# Nanobody recognition of a bacterial RNA-binding protein

The target, a bacterial RNA-binding protein: MTLHQFELTREFITLDSLLKLLTIAPSGGIAKMMVAAGEVEVNGELELRKTRKLRAGDVVRVQDEEIRISAGA

The starting nanobody, numbered sequentially along the chain: QVQLVESGGGMVQPGGSLRLSCAASGFTVGDYLMSWVRRAPGKGPEWVSVIGSKNPYTSYADSVEGRFTISRDNAKNTLYLQMNSLKPEDTALYYCARIPIRRGKLYVYWGQGTQVTVSS

Predicted starting complex, target first:
């Protein structure tokens, strides 16, 4: 399990944008496919919404990656 | 070392069925996001279907929803695409693809493709 912290620069980031930004997905199209294929959990639950808004405290899991969303310093 | 070999293509009449196979080696298909992609004459690549790794949810392009079924057999390390009610617009070279879902990995692995031709 690889752990990541992601600090928000605004109120939220969408799930597909997060996956692309962290290069977990090589493109936005693949990010959307990953979510639609049930590859991603948010807060322990399967997430199928490609543009799910992620805010501070949210935890995203995909394959061996865990991304913890924080508000920034 | 990663290899994907597609097979099962051929010529069929409209309304016919085909089952495509993708034999994988160098990795376990159940551990990755796997997809069928097709390239029709004069067109760019179009994703057709995807099957998830951990939660093996399936998703399909609107144009094939209800007609195509993606599946896998982990014991044979093989991905399948069952294609029913085939139409001339389904004519394409069909590829099996392993989609990268790990941080810093950007390479999509492709097979050589298998030709599907639907015509009278």
């Amino acid at each position: 399990m690889t752990l990541h912290q992601f600090e928000l620069t605004r109120e939220f980031i969408t799930l597909d944008s997060l996956l692309k930004l962290l290069t977990i997905a090589p493109s936005g199209g693949i990010a959307k496919m990953m979510v639609a294929a049930g590859e991603v959990e948010v807060n322990g639950e399967l997430e199928l919404r490609k543009t799910r808004k992620l805010r501070a405290g949210d935890v995203v899991r995909v394959q061996d990656e865990e991304i913890r969303i924080s508000a920034g310093a | 070392q990663v290899q994907l070999v597609e097979s099962g293509g051929g010529m069929v009449q409209p309304g016919g069925s085909l089952r495509l196979s993708c034999a994988a080696s160098g990795f376990t298909v159940g551990d990755y996001l796997m997809s069928w992609v097709r390239r029709a004459p004069g067109k760019g690549p179009e994703w057709v279907s995807v099957i998830g790794s951990k939660n093996p949810y399936t998703s399909y392009a609107d144009s094939v929803e209800g007609r195509f079924t993606i599946s896998r057999d982990n014991a044979k390390n093989t991905l399948y695409l069952q294609m029913n009610s085939l139409k001339p617009e389904d004519t394409a070279l069909y590829y099996c693809a392993r989609i990268p879902i790990r941080r810093g990995k950007l390479y999509v692995y492709w097979g050589q493709g298998t030709q599907v031709t639907v015509s009278s």

All structures and effects on binding were computed rather than measured.

## 1. Ile99Ala

Ile99Ala, in CDR3, was predicted to weaken binding relative to the starting design, which remained the template. The isoleucine had rested against target Ile30, and the candidate could not be placed reliably, suggesting that this hydrophobic contact helped seat the starting loop.

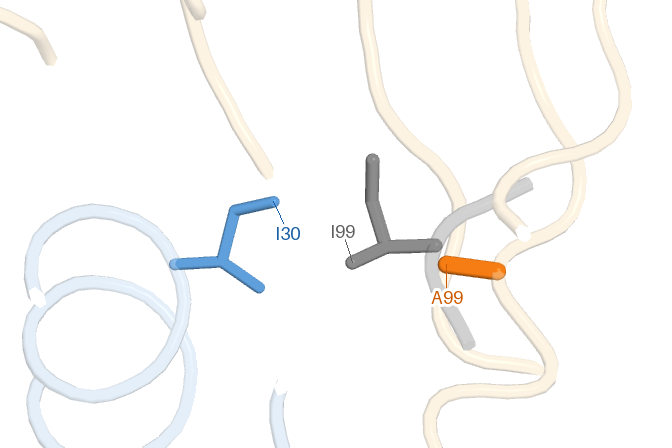
Ile99Ala beside target Ile30, with the old side chain gray, the new one orange and the target blue. The close-ups each come from a single predicted structure, whose polar contacts are dashed; some don't hold up in repeat predictions, and the text doesn't count them.

## 2. Lys54Arg

With Lys54Arg in CDR2, predicted affinity was essentially unchanged, and the template was kept. Lysine had formed a salt bridge with target Glu41, whereas arginine only grazed target Glu39 and Gln63. Binder Leu33 also lost contact with Glu39. The bridge therefore appeared dispensable.

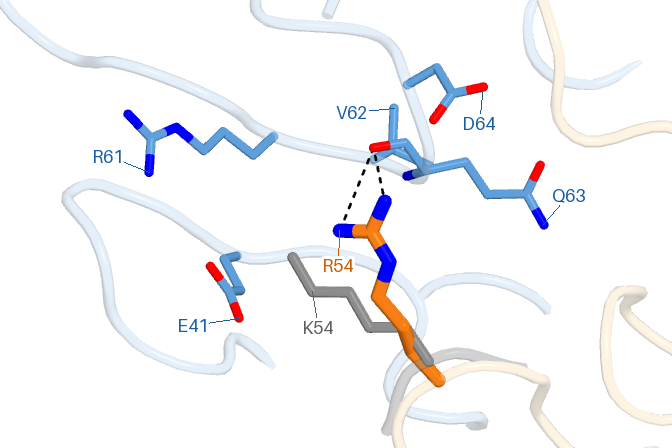
Lys54Arg with target Glu41 and Gln63.

## 3. Tyr57Pro/Arg102Leu/Lys105Gly

Tyr57Pro/Arg102Leu/Lys105Gly scored below the template and gave no dependable binding geometry. In CDR2, Tyr57 had shared a backbone hydrogen bond with target Ala37, which proline, lacking an amide hydrogen, might disrupt. In CDR3, leucine could not reproduce the salt bridge from Arg102 to target Asp64, while Lys105 had been peripheral. The effects could not be separated.

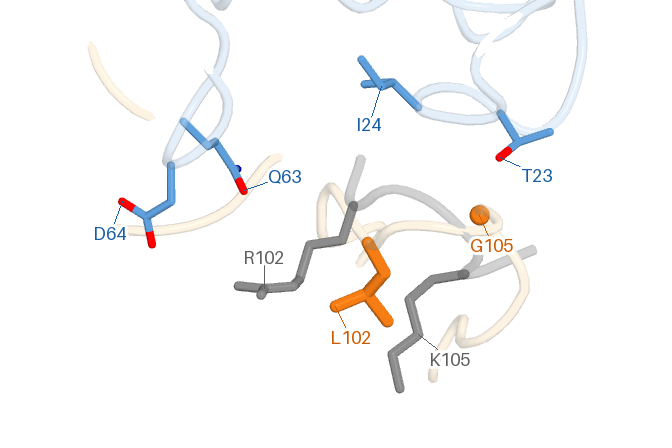
Arg102Leu and Lys105Gly with target Thr23 and Asp64.

## 4. Gly52Leu/Asn55Leu/Arg103Glu

Gly52Leu/Asn55Leu/Arg103Glu was expected to reduce affinity, and its orientation was uncertain. In CDR2, Gly52 had lain near target Ala37, and Asn55 had hydrogen-bonded to the backbone of target Gly38. In CDR3, Arg103 had bonded to target His4. Crowding, lost hydrogen bonds or charge reversal could each have contributed.

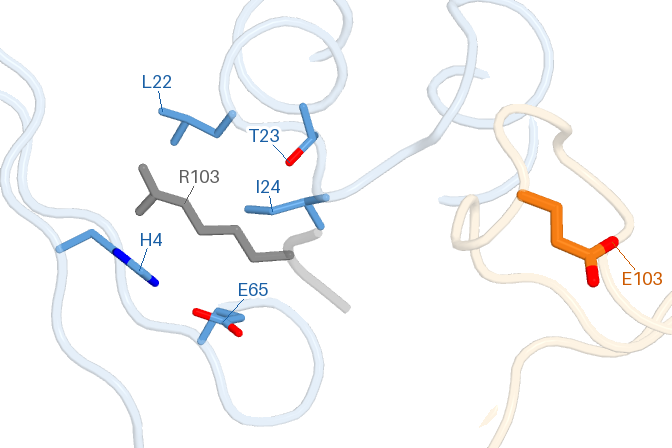
Arg103Glu overlaid on the earlier pose, with target His4 and Glu65.

## 5. Lys54Asn/Tyr57Asp/Lys105Leu

Predicted affinity decreased with Lys54Asn/Tyr57Asp/Lys105Leu, and no convincing complex emerged. The binder's Lys54 salt bridge had seemed expendable, and its Lys105 scarcely reached the target. Suspicion thus fell, without proof, on placing a charged aspartate where tyrosine had covered nonpolar target Ala37 and Leu48.

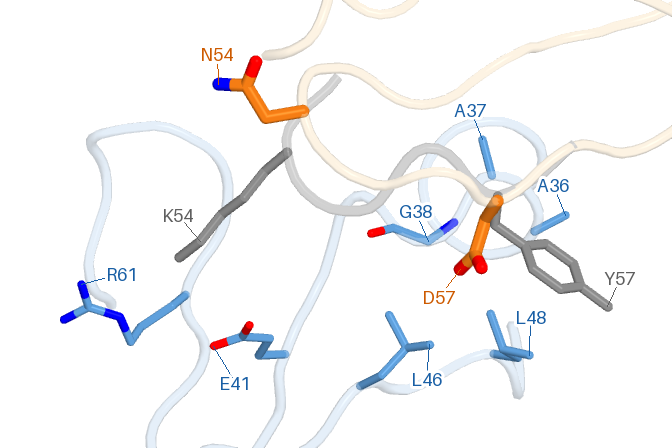
Tyr57Asp and Lys54Asn overlaid on the earlier pose, with target Ala37, Glu41 and Leu48.

## 6. Pro100Val

Pro100Val, in CDR3, was predicted to strengthen binding greatly and became the template. Proline had leaned on target Pro26, yet valine merely brushed target Gln63. Elsewhere, binder Ser59 gained packing against target Met33 and a hydrogen bond to its backbone, while binder Ile99 traded contact with target Ile30 for a backbone hydrogen bond to Gln63.

Binder Ile101 parted from target Met34, and binder Arg102 lost its salt bridge. Removing the proline constraint probably let the loop settle into a better overall fit despite these losses.

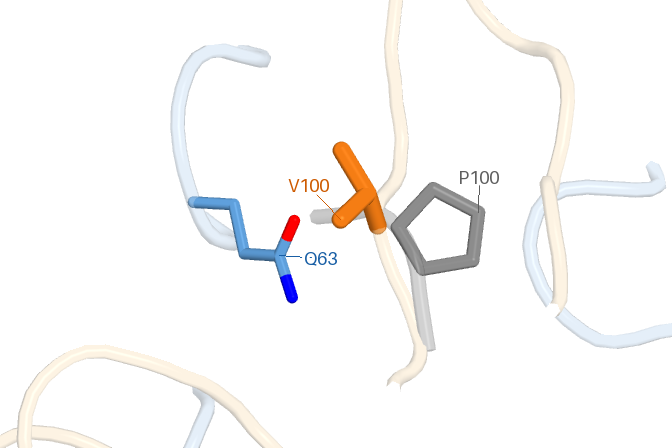
Pro100Val near target Gln63, with the old binder overlaid on the new pose.

## 7. Leu33Met/Ile101Thr/Arg103Gly

Leu33Met/Ile101Thr/Arg103Gly scored below the new template. In CDR1, methionine kept leucine's contacts with target Met34 and Glu39. In CDR3, Thr101 added a hydrogen bond to target Gln63 but lost contact with target Ile24, and Gly103 preserved a backbone bond to target Glu65. These modest changes did not clearly explain the decline.

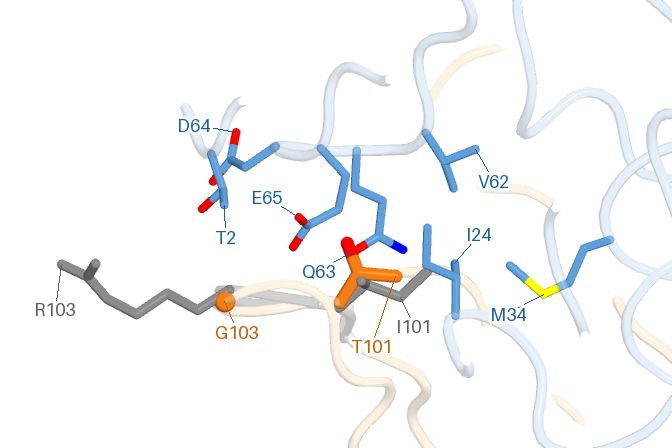
Ile101Thr and Arg103Gly with target Ile24, Gln63 and Glu65.

## 8. Tyr57Trp/Gly104Leu

Tyr57Trp/Gly104Leu scored about level with the template and was not adopted. Tryptophan covered target Ala37, Leu46 and Leu48, as tyrosine had. In CDR3, Leu104 retained glycine's backbone bond to target Glu65 and reached a patch including target Leu22, Ile24 and Ile67, while binder Val50 lost contact with Ala37. The extra hydrophobic packing brought no evident net benefit.

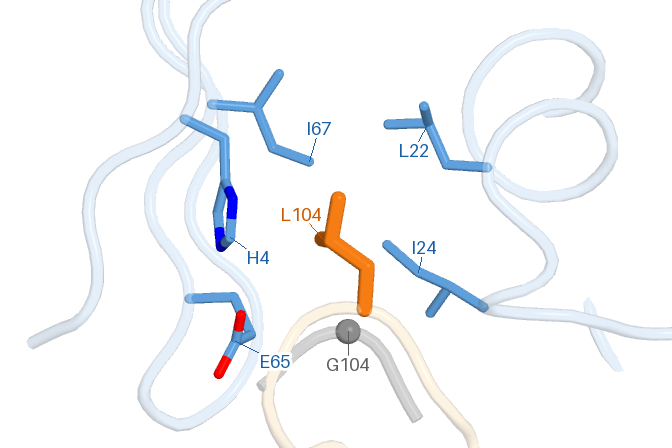
Gly104Leu among target His4, Leu22, Ile24, Glu65 and Ile67.

## 9. Ile101Leu/Leu106Ile

The CDR3 mutations Ile101Leu/Leu106Ile were predicted to impair binding. Leu101 added contacts with target Met34 and Val62, and Ile106 still met target Pro26, but binder Ser59 lost its hydrogen bond to target Met33. Altered side-chain branching may have shifted the fit elsewhere.

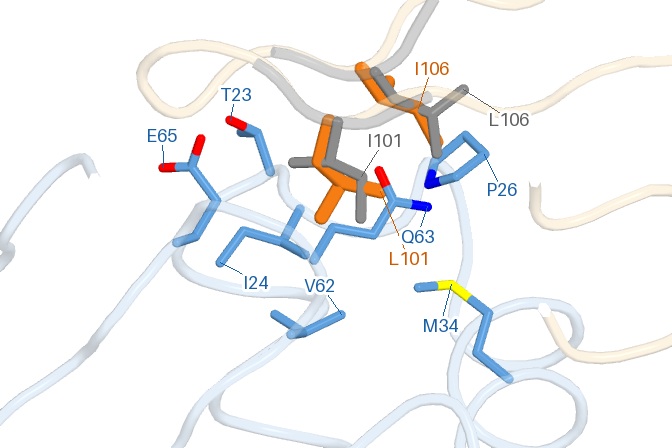
Ile101Leu and Leu106Ile with target Pro26, Met34 and Val62.

## 10. Gly52Trp/Tyr57Ile/Ile101Gln

Predicted affinity decreased sharply with Gly52Trp/Tyr57Ile/Ile101Gln, leaving no trustworthy model of the complex. Tryptophan may not have fitted where glycine approached target Ala37 and Glu39. However, the candidate also lost the ring at binder position 57 and introduced a polar group where Ile101 had met target Ile24.

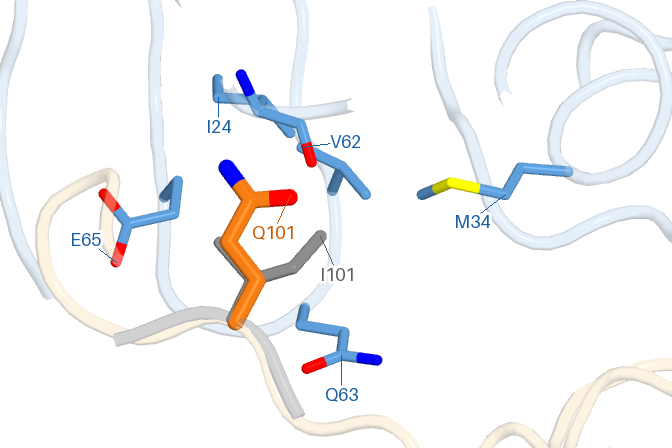
Ile101Gln overlaid on the earlier pose, with target Ile24, Gln63 and Glu65.

## 11. Leu33Tyr/Asn55Asp

Leu33Tyr/Asn55Asp was expected to reduce affinity substantially, and its placement was unresolved. Binder Leu33 had nestled against target Met34 and Glu39, where tyrosine might be too bulky. Binder Asn55 had made only glancing contacts, but aspartate might be repelled by the target's nearby glutamates.

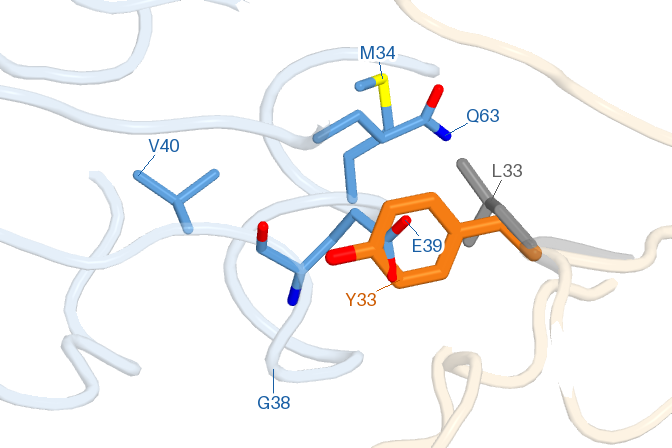
Leu33Tyr overlaid on the earlier pose, with target Met34 and Glu39.

## 12. Leu33Trp/Tyr57Arg/Val100Asp

Leu33Trp/Tyr57Arg/Val100Asp scored far below the template and lacked a well-defined binding mode. It put a large ring in the position facing target Met34, a positive charge in that facing target Leu46 and Leu48, and a carboxylate near target Gln63. Any of these might have been responsible.

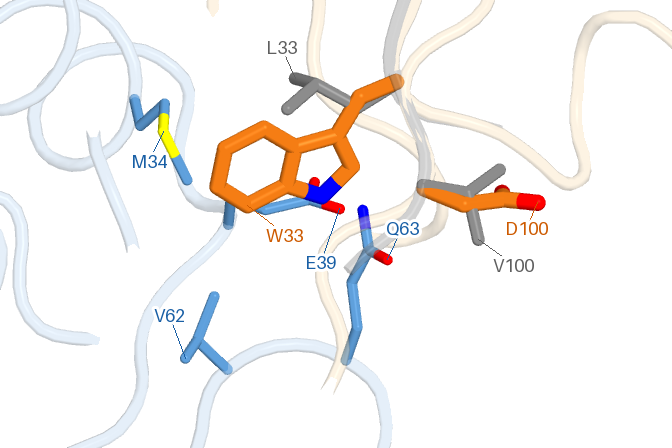
Leu33Trp and Val100Asp overlaid on the earlier pose, with target Met34, Glu39 and Gln63.

## 13. Leu33Asn

Leu33Asn alone was predicted to weaken binding severely, with no reliable arrangement on the target. Asparagine is near leucine in size but polar, so the contact with target Met34 and Glu39 probably depended on a hydrophobic side chain.

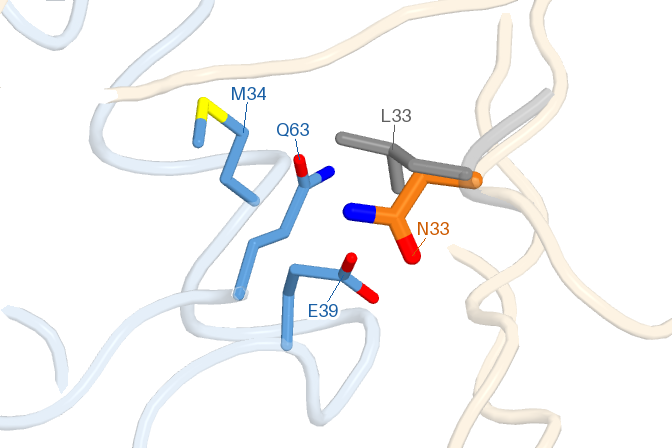
Leu33Asn overlaid on the earlier pose, with target Met34, Glu39 and Gln63.

## 14. Tyr57His/Ile99Ala/Arg103Gly

Tyr57His/Ile99Ala/Arg103Gly was predicted to improve binding and became the template. Histidine kept tyrosine's contacts, reached target Gly38 and restored the backbone hydrogen bond with target Ala37 seen in the starting design. This was a plausible source of the gain, although it was not tested alone.

Binder Ala99 and Gly103 maintained backbone bonds to target Gln63 and Glu65, respectively. Ile99Ala, unfavorable in the first candidate, was perhaps tolerated because the contact with target Ile30 had already gone.

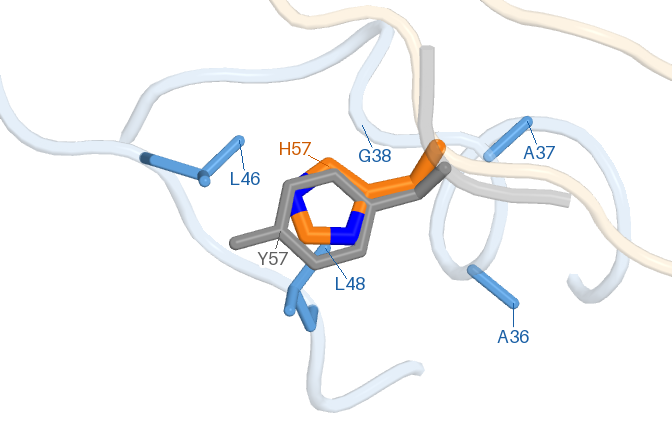
Tyr57His with target Ala37, Gly38, Leu46 and Leu48.

## 15. Asn55Arg/Pro56Ser/Val100Ser

With Asn55Arg/Pro56Ser/Val100Ser, predicted affinity decreased steeply. Binder Arg55 kept asparagine's contact with target Leu46 and gained a salt bridge to target Glu41. The serines, like their predecessors, hardly engaged the target. However, binder His57 and Ala99 lost their backbone hydrogen bonds, suggesting a change in loop shape that the bridge could not offset.

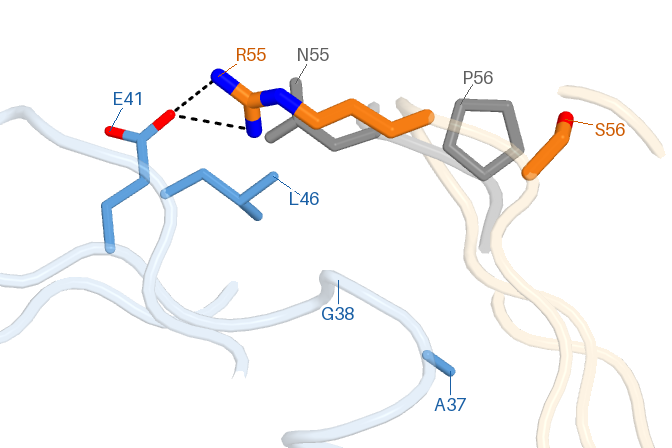
Asn55Arg and Pro56Ser with target Ala37, Glu41 and Leu46.

## 16. Leu106Trp

Leu106Trp left predicted affinity about the same, so the template stood. Tryptophan extended leucine's contact with target Pro26 to target Ile30 and Met34, and binder Gly104 gained a backbone bond to target Thr23. Binder Ile101 lost contact with target Val62, possibly offsetting these additions.

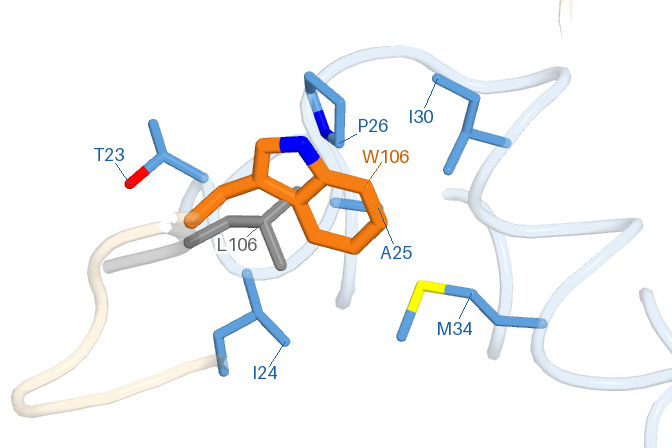
Leu106Trp with target Pro26, Ile30 and Met34.

## 17. Ile101Thr/Leu106Phe

Ile101Thr/Leu106Phe was expected to enhance affinity and was carried forward as the template. Threonine gave up packing against target Val62 and Gln63 but hydrogen-bonded to the backbone of target Ile24, unlike in candidate 7. Phenylalanine reached beyond target Pro26 to Ile30, and binder Gly104 gained a backbone bond to target Thr23. The mutations may have seated CDR3 jointly, but neither was isolated.

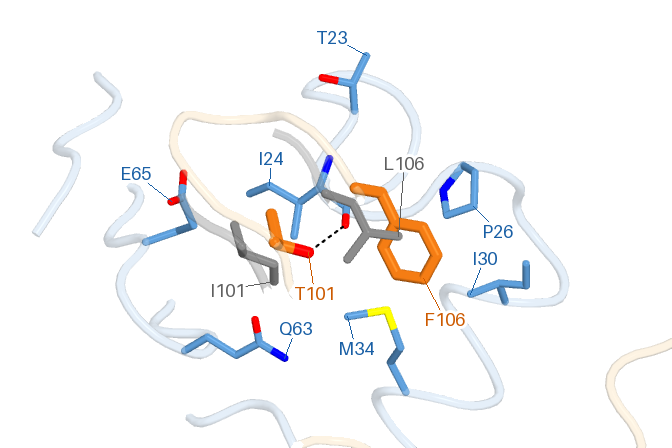
Ile101Thr and Leu106Phe with target Thr23, Ile24, Pro26 and Ile30.

## 18. Phe106Val

Phe106Val scored far below the template and could not be positioned with confidence. The short, branched valine presumably failed to span target Pro26 and Ile30 as the phenyl ring had.

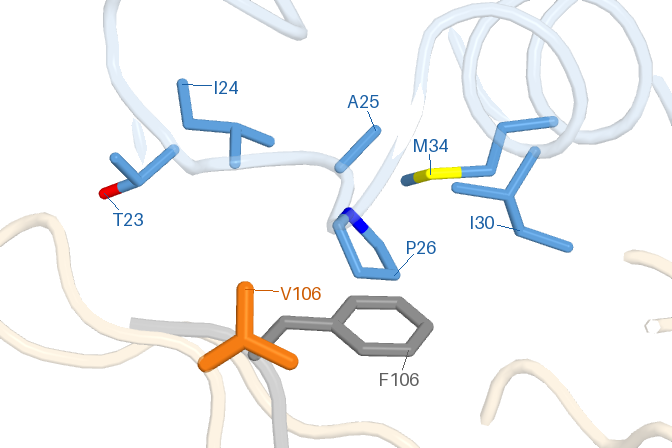
Phe106Val with target Pro26, Ile30 and Met34.

## What the predictions favored

Candidate 17 was the best design, with a confidently modelled interface and predicted binding far stronger than at the start. It carried Tyr57His/Ile99Ala/Pro100Val/Ile101Thr/Arg103Gly/Leu106Phe.

Its sequence: QVQLVESGGGMVQPGGSLRLSCAASGFTVGDYLMSWVRRAPGKGPEWVSVIGSKNPHTSYADSVEGRFTISRDNAKNTLYLQMNSLKPEDTALYYCARAVTRGGKFYVYWGQGTQVTVSS

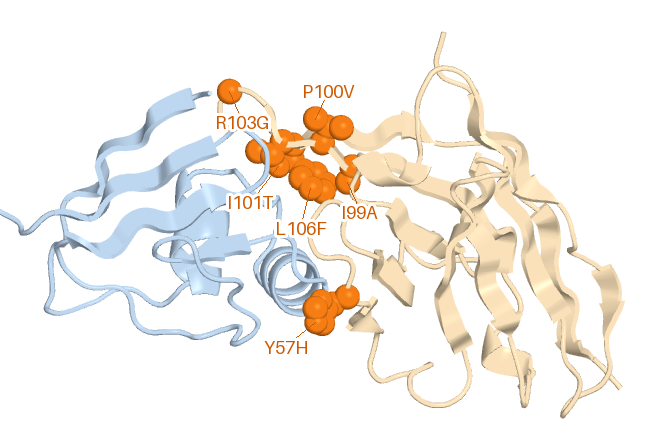
The final complex, with the target pale blue, the binder pale orange and side chains differing from the start as orange spheres.

The predictions favored hydrophobic coverage of the target's helical face and adjoining loops. Binder Leu33 lay against target Met34, Trp47 against Ile30, Val50 against Met33 and Ala37, and Phe106 across Pro26 and Ile30. An aromatic ring at binder position 57, histidine in the best design, suited target Ala37 and Leu48.

They also favored hydrogen bonds involving the backbone over salt bridges. Binder Gly52 and His57 bonded to target Ala37, and binder Gly103 and Gly104 to target Glu65. The binder's small hydroxyl-bearing Ser53, Ser59 and Thr101 engaged target Glu39, Met33 and Ile24, respectively. Valine in place of proline at position 100 apparently allowed this fit.

The clearest things to avoid were polar asparagine at binder position 33 and short valine at 106. Bulk at 52, large rings at 33 and charge at 57 were also disfavored, though only in combination with other mutations. Extra contacts alone did not ensure higher predicted affinity, especially when backbone hydrogen bonds were lost.